Client: The target is a DUF1652 domain-containing protein from Pseudomonas graminis: MISTLELRHIIESSFLPQKCICTVNSVGTMTIQLMNPSTNQVDLTVPGIPISSLITMRAVADLVAQVREEHRLVLLSQRDSSSPLNSQG

The starting binder is a nanobody, numbered sequentially along its chain: QVQLVESGGGLVQAGGSLRLSCAASGFTFSRSTFWWYRQAPGKEREWVAAIRTVLGTTWYADSVKGRFTISRDNAKNTVYLQMNSLKPEDTAVYYCNVHFTGGGNEVEDYWGQGTQVTVSA

Consultant: Every structure and outcome here is a computed prediction, with no binding measurements behind it.

Client: Is predicted binding gained or reduced with Val107Gln in the binder's CDR3?

Consultant: Reduced, and sharply. Val107 rests against the target's Pro47, and with glutamine there, no reliable bound arrangement emerges. A longer, polar side chain is probably a poor replacement for a compact hydrophobic one against a proline ring. The starting design remains the parent sequence, the one each variant is built on and compared with.

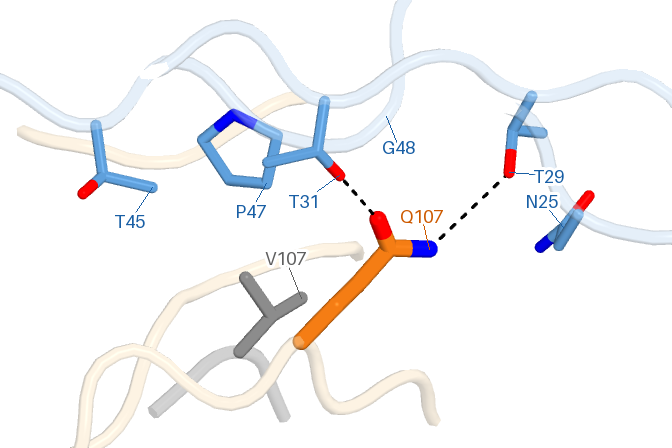
Val107Gln near target Thr45, Pro47 and Gly48, with the old side chain in gray, the new one in orange and target residues in blue. Each close-up shows one of several predicted models, with close polar atoms joined by dashes; the text counts only contacts that most of the models share.

Client: Is the Arg52Trp variant predicted to be a poorer binder than the parent sequence?

Consultant: Yes, a much poorer one. Arg52, in CDR2, lies against the target's Val46 and Glu70 and forms a salt bridge with that glutamate. Tryptophan has no charge to offer, and the variant cannot be placed on the target with any certainty. Both the missing charge and the rigid bulk could contribute.

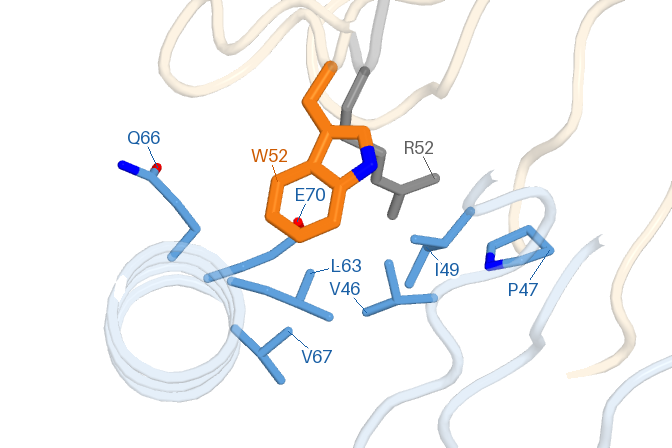
Arg52Trp with target Val46, Gln66 and Glu70.

Client: True or false: Ala50Pro would boost the binder's predicted affinity.

Consultant: False; it falls steeply. The binder's Ala50, in CDR2, sets its methyl group against the target's Pro50. After the swap, the way the proteins meet becomes uncertain. Proline takes more room and restricts the backbone, and either could disturb a close fit.

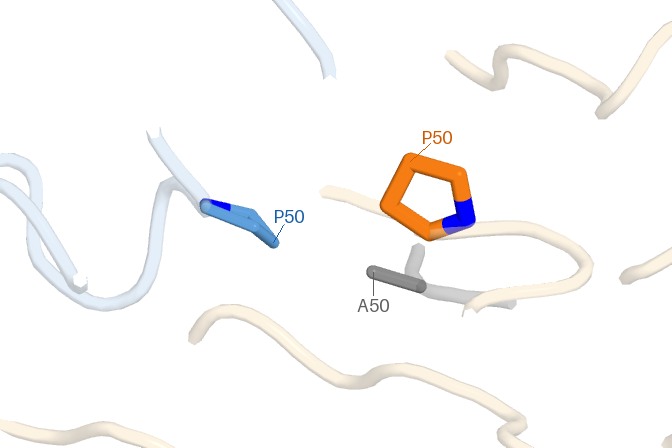
The binder's Ala50Pro swap beside the target's Pro50.

Client: Is Thr101Val harmful or helpful?

Consultant: Helpful, according to the prediction. This CDR3 position sits against the target's Thr45 both before and after. Valine has nearly the shape of threonine, with a methyl in place of the hydroxyl, so it may be easier to bury, though the unchanged contact does not establish that. Val101 joins the parent sequence.

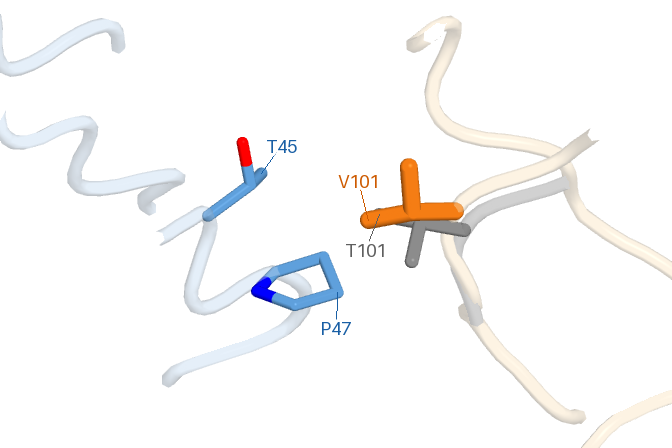
Thr101Val with target Thr45 and Pro47.

Client: What is the expected affinity change for the Trp59Ser variant?

Consultant: A large decrease. Trp59, in CDR2, spreads over the target's Ile49, Pro50 and Ser53, whereas the serine variant finds no convincing bound position. Serine is presumably far too small to cover the surface that the broad indole ring does.

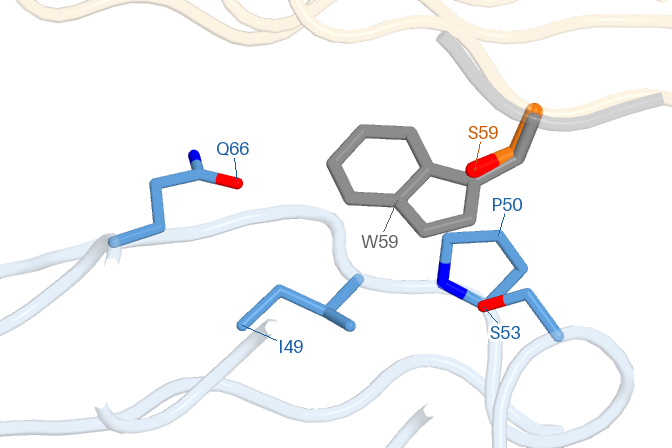
Trp59Ser with target Ile49, Pro50 and Ser53.

Client: Is modelled binding gained or reduced with Val54Phe?

Consultant: Gained, by a wide margin. Val54, in CDR2, meets only Glu70 on the target. Phenylalanine keeps that contact and extends along the helix to Leu73 and Val74. The likely benefit is that the ring covers a hydrophobic patch beyond the reach of valine. The parent sequence now carries Phe54 along with Val101.

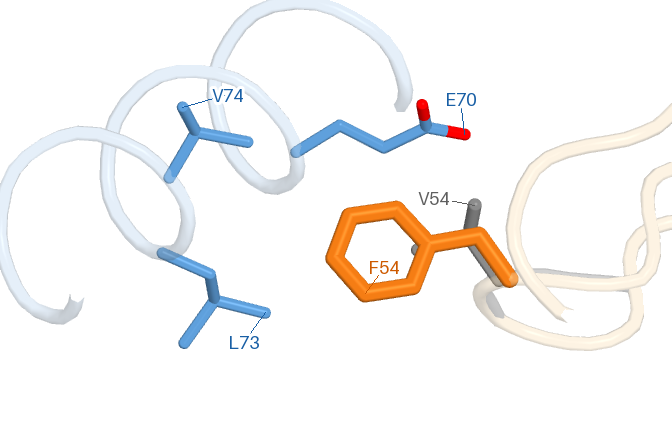
Val54Phe with target Glu70, Leu73 and Val74.

Client: Is the Trp59Glu variant expected to bind more poorly than that parent sequence?

Consultant: Yes, far more poorly. Here the binder's Trp59 lies on the target's Pro50 and Ser53, and glutamate leaves the complex without a dependable arrangement. Since a small polar residue and a longer charged one both fare badly, the common cause seems to be loss of the aromatic surface.

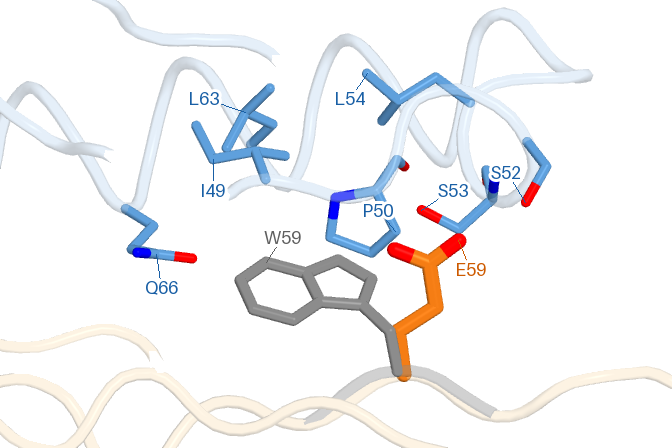
Trp59Glu, laid onto the parent sequence's pose, with target Ile49, Pro50 and Ser53.

Client: True or false: Trp35His would raise the computed affinity.

Consultant: True, it goes up. Trp35, in CDR1, hydrogen-bonds to the backbone of the target's Gly48 and presses against Gly48, Ile49 and Pro50. Histidine retains the hydrogen bond and the Pro50 contact, while the binder's framework Trp47 loses its hydrogen bond to target Ser52. These contacts do not explain the gain, although a smaller ring might fit more easily. His35 is carried forward in the parent sequence.

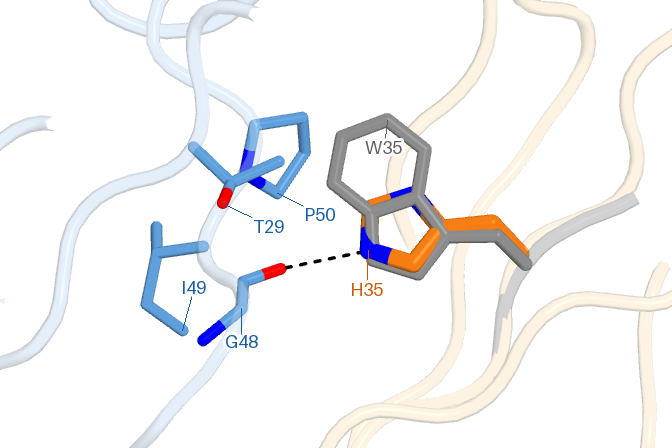
Trp35His with target Gly48, Ile49 and Pro50.

Client: Does Arg31Lys look harmful or helpful?

Consultant: Neither, as modelled. Arg31, in CDR1, only grazes the target's Val74, and lysine makes no lasting contact. Exchanging one positive side chain for another at the rim appears to matter little, and the parent sequence keeps arginine.

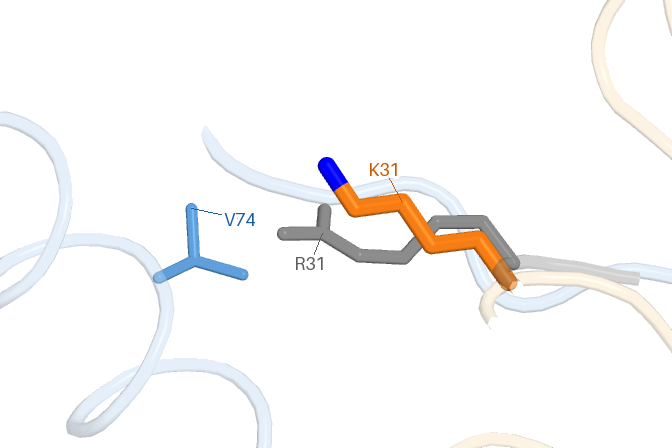
Arg31Lys with target Val74.

Client: What affinity change is expected for His35Ser?

Consultant: A decrease. Serine loses histidine's hydrogen bond to the target's Gly48 backbone and only brushes target Pro50. Other contacts shift too: the binder's Arg52 and Leu55 stop packing against target Glu70, and its Trp59 leaves target Pro50. New contacts, from binder Trp47 to target Ser52 and Ser53 and from binder Arg52 to target Gln66, apparently do not compensate. Position 35 seems to need enough length to reach the target backbone, which histidine and tryptophan both have.

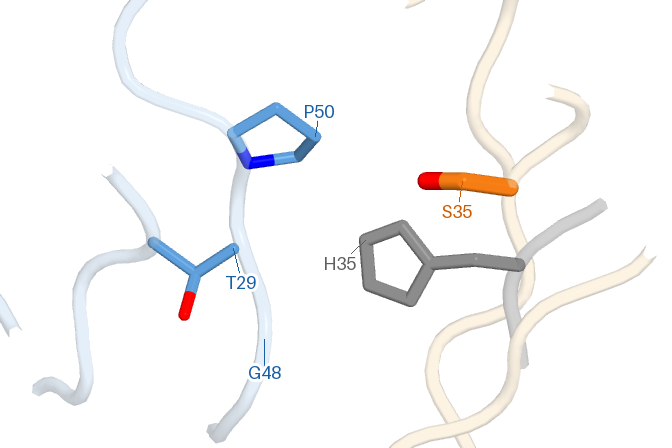
His35Ser with target Thr29, Gly48 and Pro50.

Client: Is binding predicted to be gained or reduced with His99Glu?

Consultant: Neither; it is essentially unchanged. His99, in CDR3, lies against the target's Thr29, Pro47 and Gly48. Glutamate stays against the latter two and hydrogen-bonds to Thr29, while the binder's His35 shifts its packing from target Pro50 to Gly48. The new bond may only repay the cost of partly burying a charge. The parent sequence keeps His99.

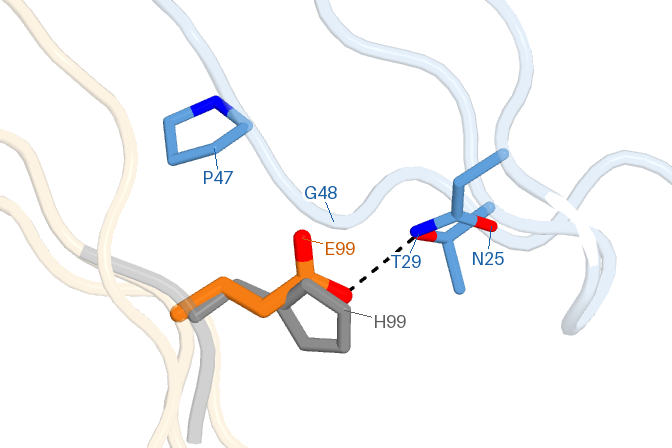
His99Glu with target Thr29, Pro47 and Gly48.

Client: Does the Thr33Arg variant come out as a poorer binder than the parent sequence?

Consultant: Yes, it is predicted to be far poorer. Thr33, in CDR1, hydrogen-bonds to the backbone of the target's Pro47 and nestles against Gly48. With arginine, no trustworthy binding mode appears. Such a close approach to a target strand probably leaves little room for a long, charged side chain.

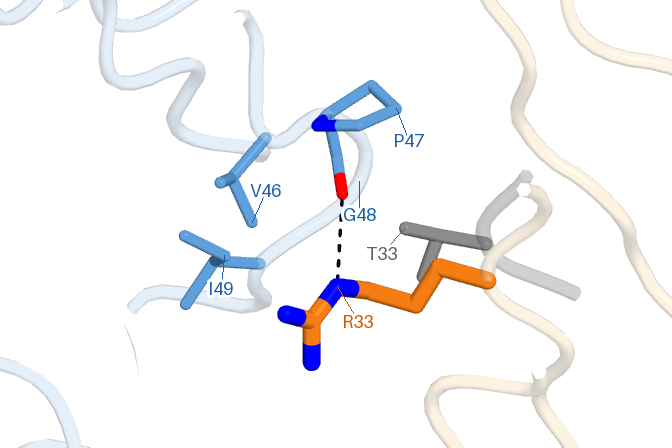
Thr33Arg with target Val46, Pro47, Gly48 and Ile49.

Client: True or false: Thr33Pro would boost the modelled affinity.

Consultant: False; it drops a long way, and the binder again has no well-defined place on the target. Proline is compact, but it cannot donate threonine's hydrogen bond to the target's Pro47 backbone, and it may distort the binder's own backbone. Together with the arginine result, this suggests that position 33 needs both small size and a well-placed donor.

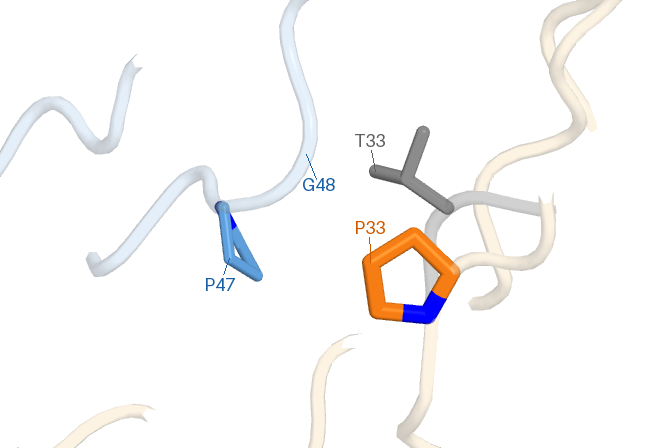
Thr33Pro with target Pro47 and Gly48.

Client: Is Arg52Ala harmful or helpful?

Consultant: Very harmful, by the prediction. The salt bridge to the target's Glu70 disappears, along with the packing against it and Val46, and alanine holds no consistent contact. The binder's Val101 picks up target Pro47, without rescuing the variant. Since tryptophan and alanine both do badly here, arginine's combination of reach and positive charge is probably what counts.

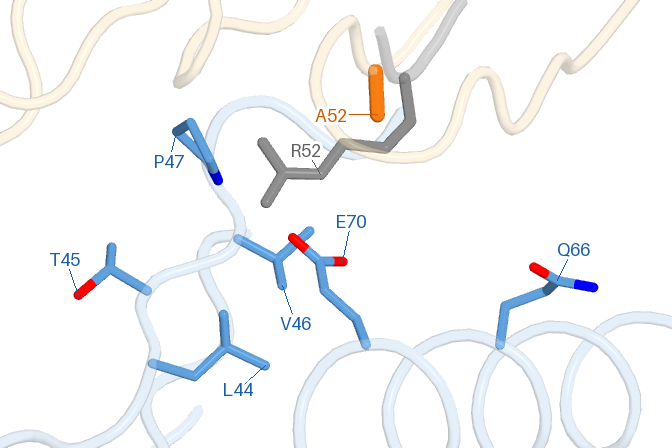
Arg52Ala with target Val46, Pro47 and Glu70.

Client: What is the expected affinity change for the Arg31Val variant?

Consultant: None to speak of. Arginine's glancing contact with the target's Val74 is gone, and valine forms nothing stable in its place. As lysine and valine both leave things level, neither charge nor length appears important at this binder position. The swap is not kept.

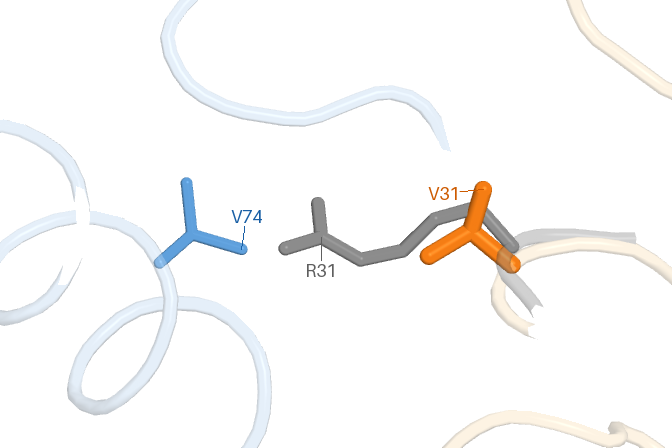
Arg31Val with target Val74.

Client: Is computed binding gained or reduced with Phe54Tyr?

Consultant: Neither; it stays about level. Tyrosine still lies against the target's Glu70 and Leu73, though it lacks phenylalanine's contact with Val74. An aromatic ring that reaches Leu73 may supply most of the advantage over valine, with no net gain from the hydroxyl. Phe54 stays in the parent sequence.

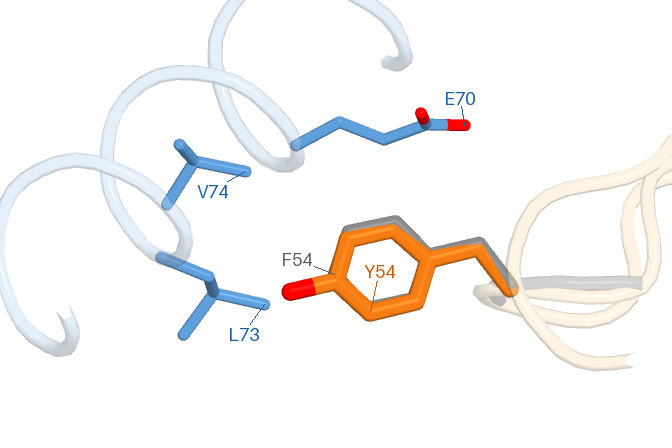
Phe54Tyr with target Glu70, Leu73 and Val74.

Client: Is the Phe100Met variant a poorer binder than the parent sequence?

Consultant: No, it is predicted to be equivalent. Either residue at this CDR3 position only skims the target's Pro47. A hydrogen bond appears from the backbone of the binder's Asn105 to target Gln33, but brings no evident benefit. The side chain at 100 seems peripheral to the interface, and phenylalanine is retained.

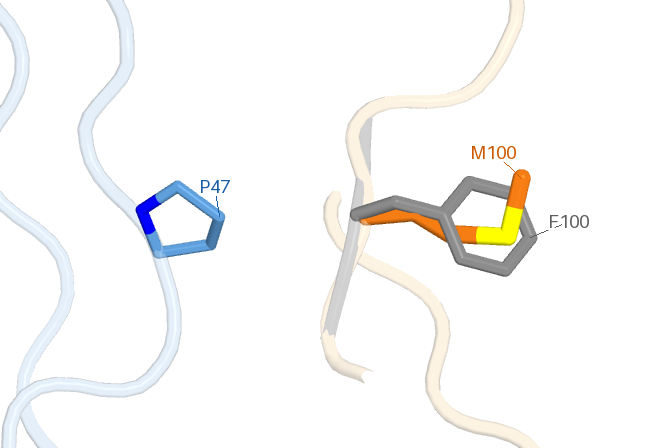
Phe100Met with target Pro47.

Client: True or false: Ala50Thr would increase the expected affinity.

Consultant: False; it goes down heavily. Threonine still touches the target's Pro50, but the surrounding packing changes. On the binder, Thr33 loses its packing with target Gly48, Arg52 with target Glu70, and Trp59 with target Pro50. Trp59 meets target Leu63 instead, and binder Trp47 gains target Ser52 and Ser53. The branched side chain may nudge the interface out of register. With proline also doing badly, this looks like a space sized for alanine.

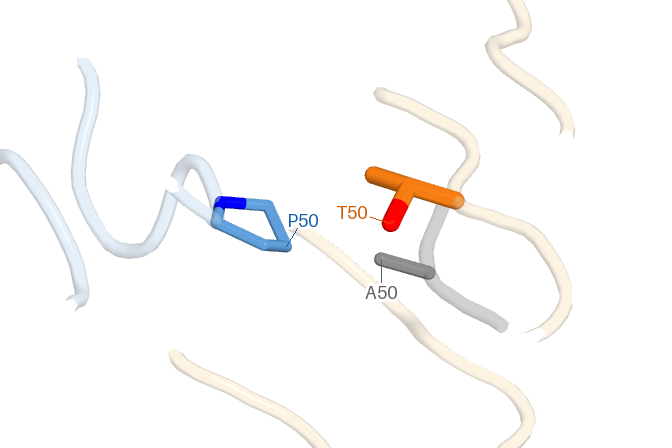
The binder's Ala50Thr swap beside the target's Pro50.

Client: Which design comes out best overall?

Consultant: The one carrying Thr101Val, Val54Phe and Trp35His. It is predicted to bind far better than the starting nanobody, and its interface is modelled with confidence.

Its sequence is: QVQLVESGGGLVQAGGSLRLSCAASGFTFSRSTFHWYRQAPGKEREWVAAIRTFLGTTWYADSVKGRFTISRDNAKNTVYLQMNSLKPEDTAVYYCNVHFVGGGNEVEDYWGQGTQVTVSA

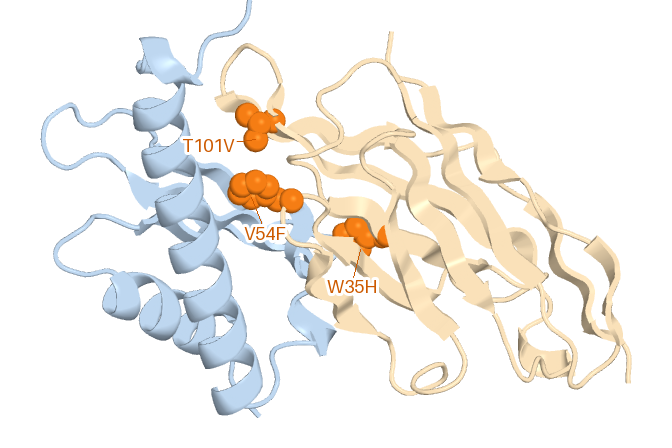
The whole final complex, with the target in pale blue, the binder in pale orange and the binder's changed side chains, His35, Phe54 and Val101, as orange spheres.

Client: What does this target want from a binder?

Consultant: The predictions favor a close fit to the target strand from Thr45 to Pro50. On the binder, that means hydrogen bonds from Thr33 and His35 to the target backbone, a small Ala50 and a broad aromatic Trp59 against target Pro50, and compact hydrophobic valines at 101 and 107 against target Thr45 and Pro47, respectively.

On the target helix, they favor the binder's positively charged Arg52 paired with Glu70, and an aromatic ring at binder position 54, phenylalanine or tyrosine, reaching target Leu73. The binder's Trp47, Leu55 and Thr57 also make contacts, though no swap tests their importance. Its positions 31, 99 and 100 tolerate the swaps tried without improving.

The predictions disfavor extra bulk or proline at binder positions 33 and 50, a side chain at 35 too short to hydrogen-bond, removal of the arginine at 52, and polar replacements for Trp59 or Val107.